Designing a minibinder against a Nonomuraea MarR family regulator

How do you grip a protein surface where small hydrophobic patches sit among charged side chains? Covering the nonpolar parts releases water, but any charge buried along the way needs a partner. That is the problem posed by this mostly helical site on a DNA-binding MarR family transcriptional regulator from Nonomuraea.

Target sequence: MAPDNNSPANVSSTYDSVDTHLARWRGKAPYDERVEAIITRMQLLVKHVRQAKEAALAEVGIQDFEFETLHRLVSRSSRQATPSELASELMISPAGMTGRIDTLEKAGLVRRVRSEEDRRRVDVELTDKGHELWAAAMAVRATAEAEMLRALAPEERETLDELLKRMLISVESRA

The starting binder has 76 residues and two helices: GKKEKEARLKSLLRQLRSTLKKVAQAQAVLSEGVAVYDASGGGARKKAAKRVMRLRARLQRLQRRAIRLAKQVRAT

All structures and binding effects here come from computational prediction, not laboratory measurement. Each candidate is made from, and compared with, the parent sequence, meaning the best design up to that point. Substitutions are always in the binder.

The first candidate is Ser31Asp, on helix 1, where the serine has no steady target contact. Per the model, binding moves neither up nor down, and the parent sequence stays. The aspartate finds no partner either, which probably explains the indifference.

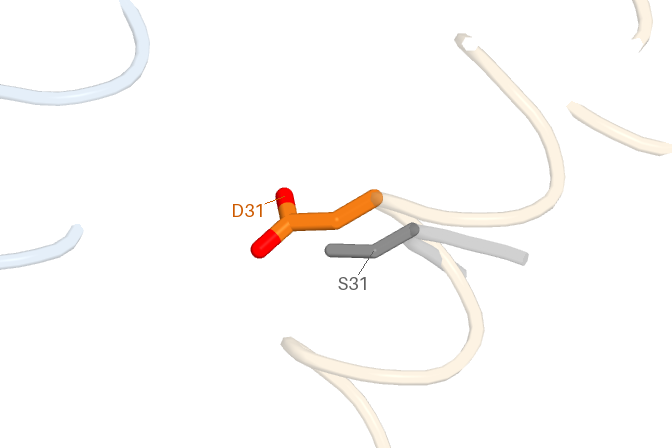
Ser31Asp, with no target residue near enough to draw; close-ups show the old side chain in gray, the new in orange and target residues in blue. These views use one predicted model apiece and draw its polar contacts as dashes; the description keeps to bonds found in a majority of the models.

Arg45Leu replaces a helix 2 arginine that has no lasting hold on the target. Computed binding is essentially unaltered, so the substitution is left behind. Leucine makes no steady contact, and the lost charge seems unimportant here.

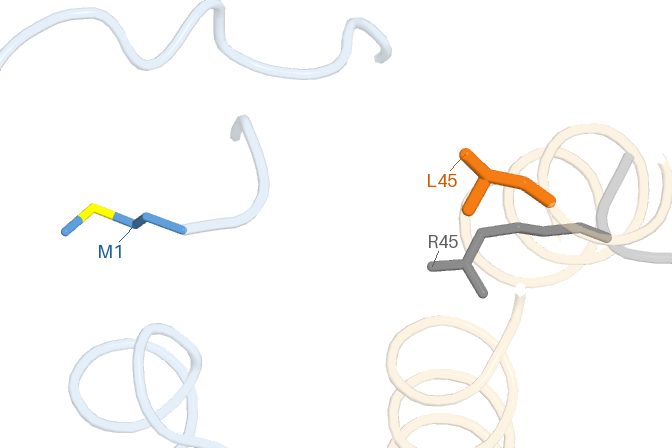
Arg45Leu, shown with target Met1.

Arg74Asp changes a residue near the end of helix 2 that forms a salt bridge with target Glu66, makes a backbone hydrogen bond to Lys129 and rests against Leu133. Introduced into this binder, it is a large predicted setback and is dropped. The Lys129 and Leu133 contacts survive, and binder Val73 adds a backbone hydrogen bond to Lys129, but the salt bridge is gone. The likely cost is replacing a long, positive partner for Glu66 with a short, negative one.

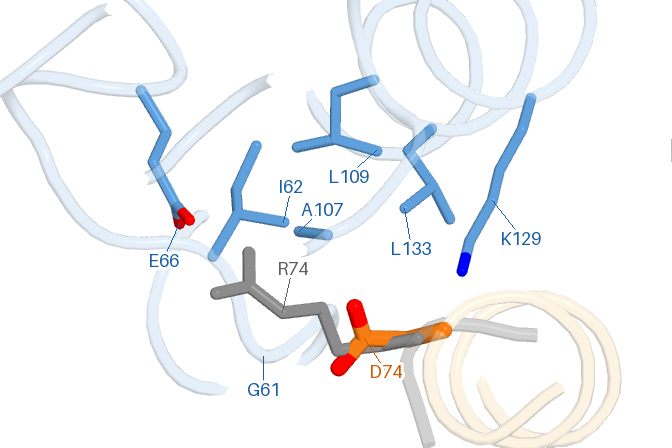
Arg74Asp amid target residues including Glu66, Lys129 and Leu133.

Ala70Pro alters a helix 2 alanine that only grazes target Val60, Leu133 and Ala136. With it, the modelled binder appears to bind less tightly, so the parent sequence stands. Proline packs against Val60 and Ala136, but the binder shifts: its Arg56 loses a salt bridge to target Glu147, and its Gln63 and Ile67 stop packing against Thr143 and Val140, respectively. Proline cannot donate a backbone hydrogen bond, so it may distort the helix carrying these residues.

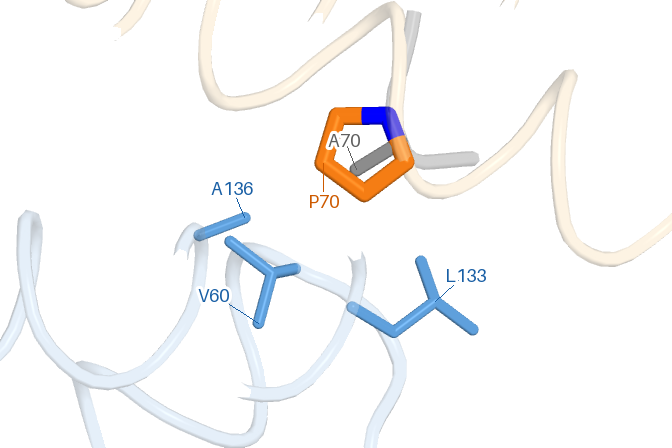
Ala70Pro beside target Val60, Leu133 and Ala136.

Ala49Arg puts a long, charged side chain at a helix 2 position with no steady target contact. If it is engineered in, the target is expected to find the binder a much unchanged partner, and it is not kept. Even with its extra reach, arginine settles on nothing.

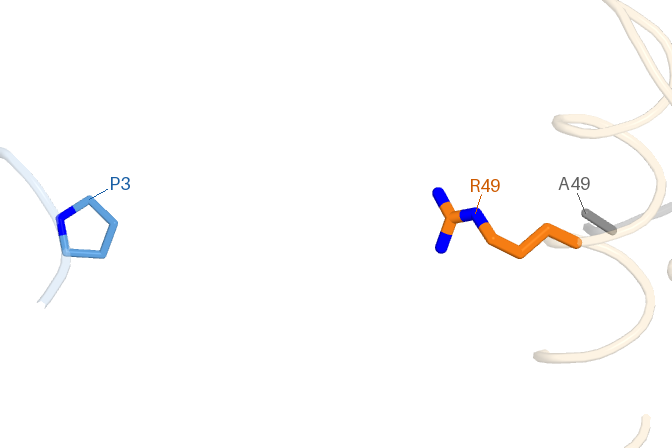
Ala49Arg, shown with target Pro3.

The next candidate combines Leu20Trp and Ile67Tyr. On helix 1, Leu20 lies against target Ala135 and Ala136, while on helix 2, Ile67 lies against Glu59 and Val140. Honestly, this mutant looks like a big step backward in the prediction, and it is discarded. The model cannot place the binder reliably, so there are no new contacts to read. Aromatic rings may crowd these close-packed spots, but either substitution could be responsible.

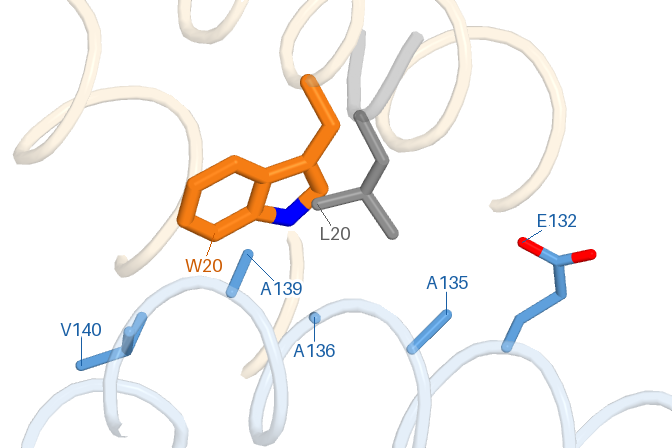
Leu20Trp with target Glu132, Ala135, Ala136, Ala139 and Val140.

Val34Glu comes paired with Val73Tyr. Val34, on helix 1, just brushes target Arg150, and Val73, on helix 2, sits against Lys129 and Leu133. Per the model, binding moves sharply downward, and neither is retained. Again no trustworthy arrangement emerges. Tyrosine may be too large for the valine's space, though the new glutamate cannot be ruled out.

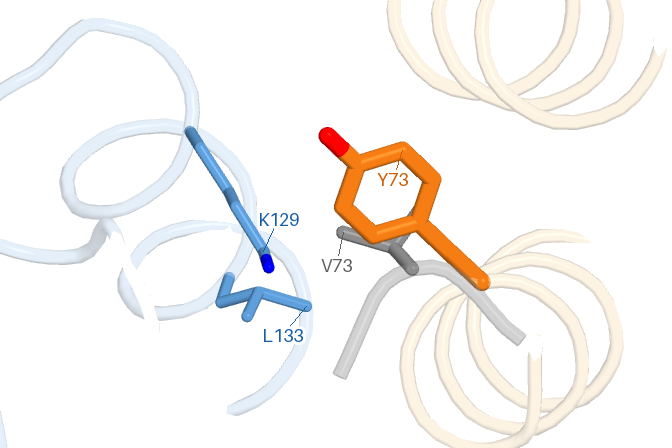
Val73Tyr beside target Lys129 and Leu133.

Lys71Arg keeps the charge of a helix 2 residue that makes only glancing contact with target Glu59 and Val60. The computed result is tighter binding, and this becomes the parent sequence. Arginine hydrogen bonds to the target backbone at Ala58 and Glu59. Its broad guanidinium group can plausibly span neighboring carbonyl oxygens better than lysine's single amino group.

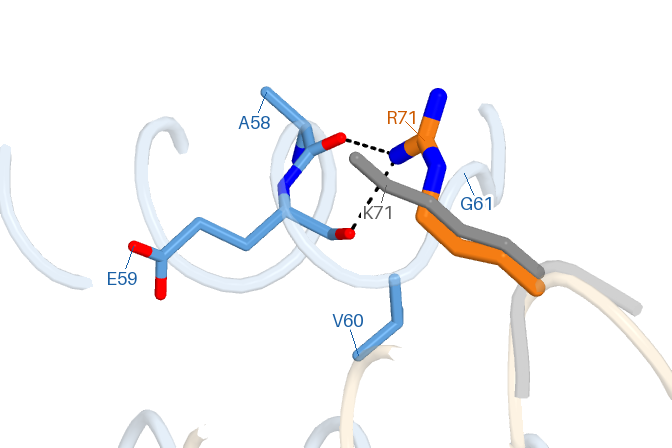
Lys71Arg with target Ala58, Glu59, Val60 and Gly61.

Leu16Asn and Leu59Ser together make two leucines polar. Leu16, on helix 1, packs against target Glu132, and Leu59, on helix 2, lightly touches Thr143. In this binder, the pair is a predicted setback and is not adopted. Asparagine hydrogen bonds to Glu132, including its backbone, while serine has no steady contact. Binder Gln27 gains packing on Thr143, but binder Leu9, Leu13 and Val73 all lose theirs on target Lys129. The new hydrogen bonds apparently fail to repay the lost packing, although the blame cannot be divided between the substitutions.

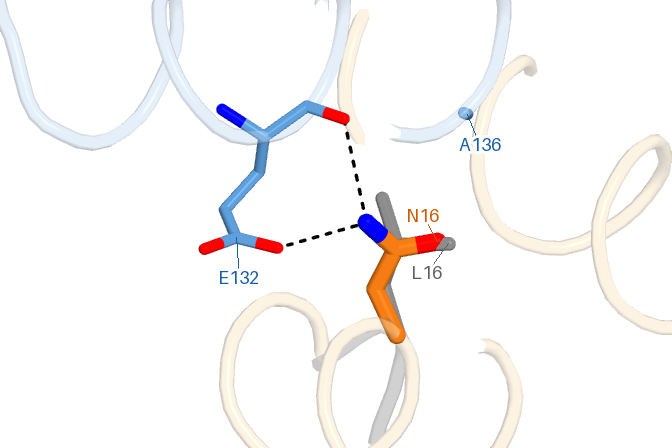
Leu16Asn beside target Glu132 and Ala136.

Leu16Phe changes only the leucine resting on target Glu132, this time keeping it hydrophobic. With it, the binder is predicted to bind far less tightly, so leucine stays. The complex has no dependable modelled arrangement. Hydrophobicity alone seems insufficient, perhaps because a rigid ring cannot fit where leucine does.

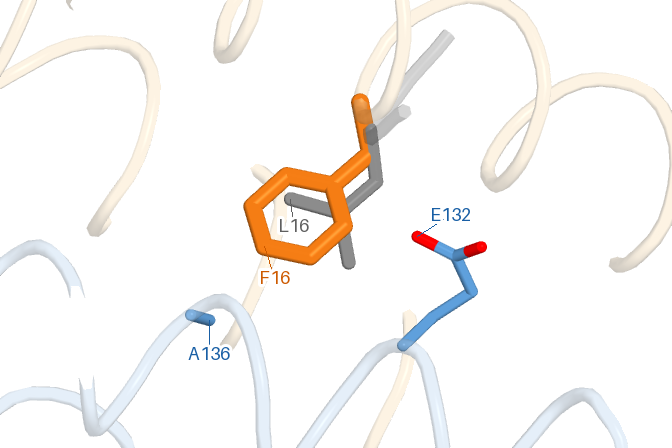
Leu16Phe, also with target Glu132 and Ala136.

Gln27Asn arrives with Met53Ala. Gln27, on helix 1, skims target Thr143 and Ala146, while Met53, on helix 2, has no regular contact. If both are engineered in, the target is expected to find the binder a tighter partner, and both enter the parent sequence. Asn27 hydrogen bonds to Thr143 and Arg150, packs against Thr143 and makes a backbone hydrogen bond to Arg150. Binder Leu30 now packs against Arg150, binder Ser31 hydrogen bonds to it, and binder Leu59 settles onto Thr143. The shorter amide may let the helices sit closer. Ala53 makes no steady contact, but its contribution is not separated out.

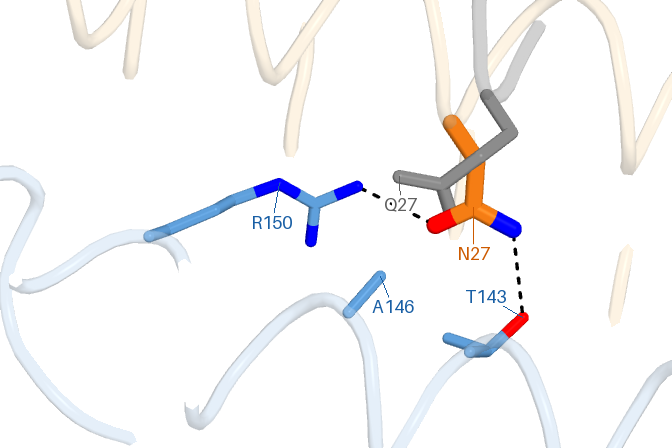
Gln27Asn with target Thr143, Ala146 and Arg150.

Val73Gln returns to the valine lying against target Lys129 and Leu133. Frankly, the modelled mutant looks like a major step backward, and valine remains. Glutamine makes backbone-involving hydrogen bonds with Lys129, but the valine's packing disappears, and binder Arg74 also comes off Leu133. Taken with the tyrosine candidate, this suggests the spot favors a compact nonpolar side chain.

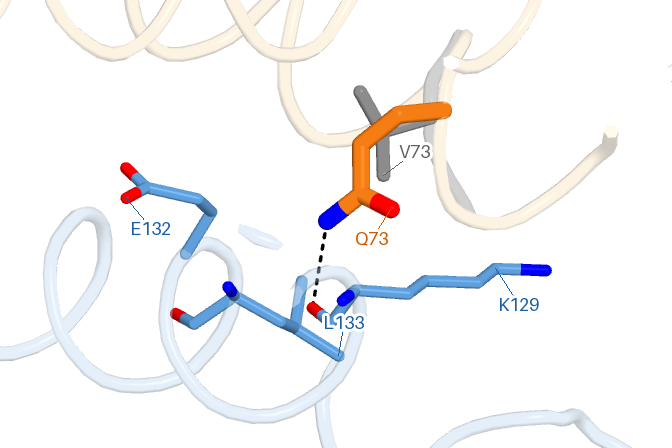
Val73Gln with target Lys129, Glu132 and Leu133.

Leu9His is combined with Ile67Ala. Leu9, early in helix 1, leans on target Lys129, and Ile67 covers Glu59 and Val140. Per the model, binding falls steeply, and the pair is set aside. Histidine still touches Lys129, but alanine keeps only Glu59. Binder Arg71 gains packing on Val60, while binder Leu13 loses Asp128 and Lys129 and binder Asn27 stops packing against Thr143. Uncovering Val140 is a plausible cost, though histidine may also unsettle the neighboring Leu13.

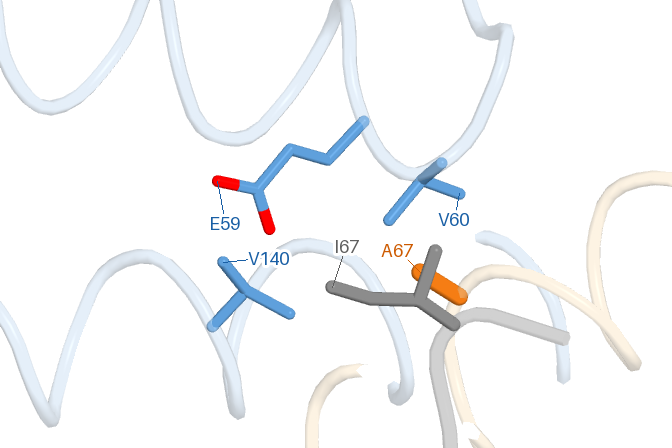
Ile67Ala with target Glu59, Val60 and Val140.

Ile67Leu, on its own, moves the branch point of that side chain against target Glu59 and Val140. Computed binding is about the same, so isoleucine stays. Leucine keeps both contacts, suggesting that a similar aliphatic volume suffices. Binder Ala70 gains packing on Val60, and binder Arg71 trades its hydrogen bonds to the target backbone for packing on Glu59. Binder Arg74 loses its backbone hydrogen bond to Lys129. These changes may roughly cancel.

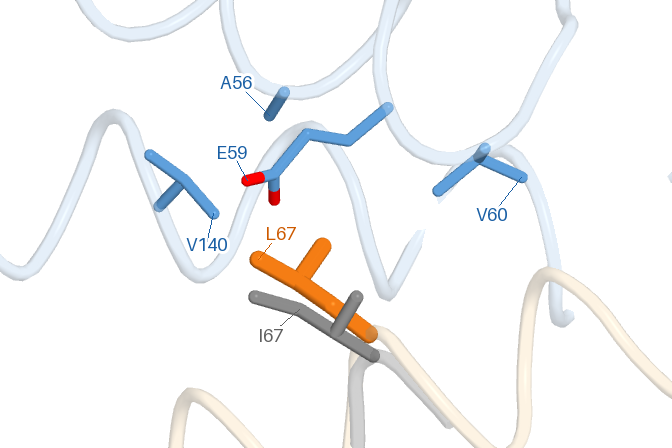
Ile67Leu with target Ala56, Glu59, Val60 and Val140.

Thr76Gln changes the binder's last residue, which sits beyond the helix and scarcely reaches target Lys129. It is predicted to be a neutral change and is not carried forward. Glutamine's contact is just as marginal.

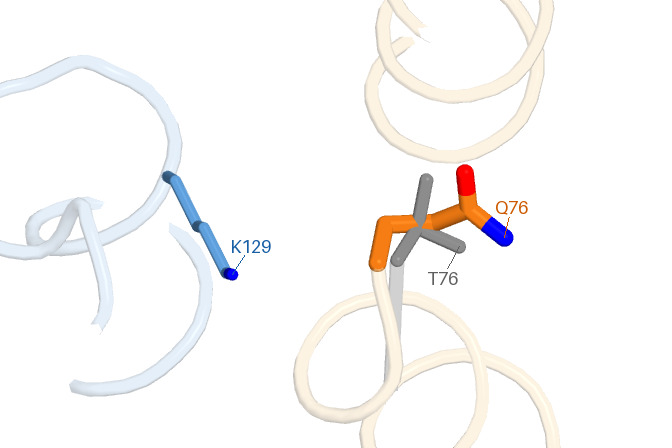
Thr76Gln beside target Lys129.

Ala53Lys revisits a helix 2 position with no steady target contact. With it, the modelled binder appears to bind about as tightly, and alanine stays. Lysine also finds no partner, consistent with a position outside the interface.

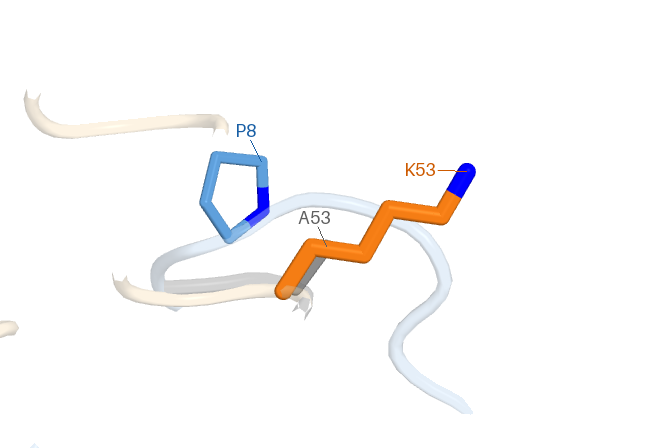
Ala53Lys, shown with target Pro8.

Leu30Asp puts a negative charge on the helix 1 residue that packs against target Arg150. If it is engineered in, the target is expected to find the binder a far looser partner, so it is rejected. No salt bridge forms, and aspartate holds no steady contact as the binder shifts. Binder Leu13 loses target Asp128, Lys129 and Glu132, while binder Glu6 moves onto Lys129 and binder Leu9 and Lys10 onto Glu132. Leucine probably helps hold the helix in register by lying along the arginine, which a short carboxylate does poorly.

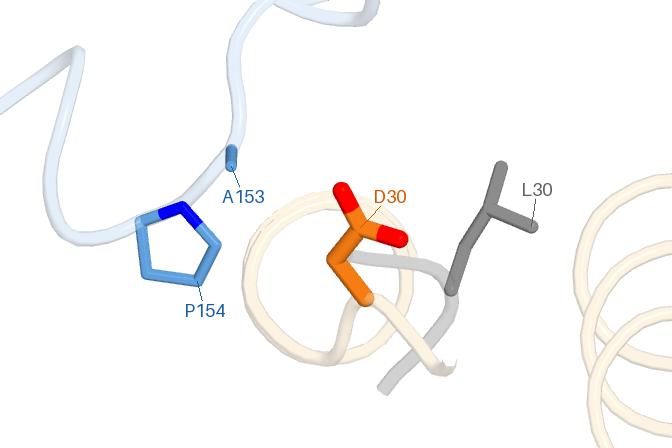
Leu30Asp with target Ala153 and Pro154, the old binder overlaid on the new pose.

Gln63Val replaces a helix 2 glutamine that packs against target Val140 and Thr143 and hydrogen bonds to the latter. Honestly, this mutant looks like an improvement in the prediction, and it becomes the parent sequence. Valine keeps only the Thr143 packing, so the contacts do not explain the gain. A small nonpolar group may simply be cheaper to bury than a flexible amide.

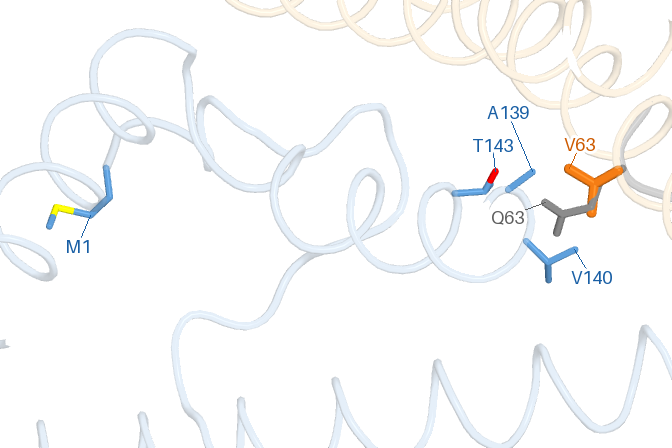
Gln63Val with target Met1, Ala139, Val140 and Thr143.

The best design overall carries Gln27Asn, Met53Ala, Gln63Val and Lys71Arg. It is predicted to bind far better than the start, with a confidently modelled interface.

Final sequence: GKKEKEARLKSLLRQLRSTLKKVAQANAVLSEGVAVYDASGGGARKKAAKRVARLRARLQRLVRRAIRLARQVRAT

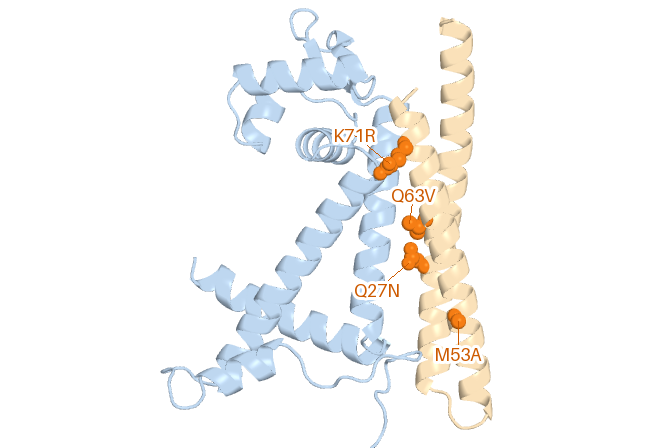
The final complex, with the target in pale blue, the binder in pale orange and side chains that differ from the start as orange spheres.

For this target, the predictions favor well-fitted aliphatic side chains, even against charged residues, whose carbon stems offer packing surface. Binder Leu9, Leu13, Leu16 and Leu20 cover the target from Asp128 to Ala136, Leu30 lies on Arg150, and Ala35 meets Pro154. On helix 2, Leu59 and Val63 meet Thr143, isoleucine or leucine at 67 covers Glu59 and Val140, and Val73 sits on Lys129 and Leu133.

The favored polar contacts are binder Asn27 to target Thr143 and Arg150, Ser31 to Arg150, and Arg71 to the backbone at Ala58 and Glu59. Binder Arg17, Arg56 and Arg74 form salt bridges with target Glu132, Glu147 and Glu66, respectively, though only position 74 is probed directly.

Binder positions 45, 49, 53 and 76 appear tolerant of the changes tried. The predictions argue against aspartate at 30 or 74, proline at 70, phenylalanine at 16 and glutamine at 73. Less certainly, because the evidence comes from paired substitutions, they disfavor large rings at 20, 67 or 73, asparagine at 16 and alanine at 67. They favor preserving snug packing over trading it for an extra hydrogen bond.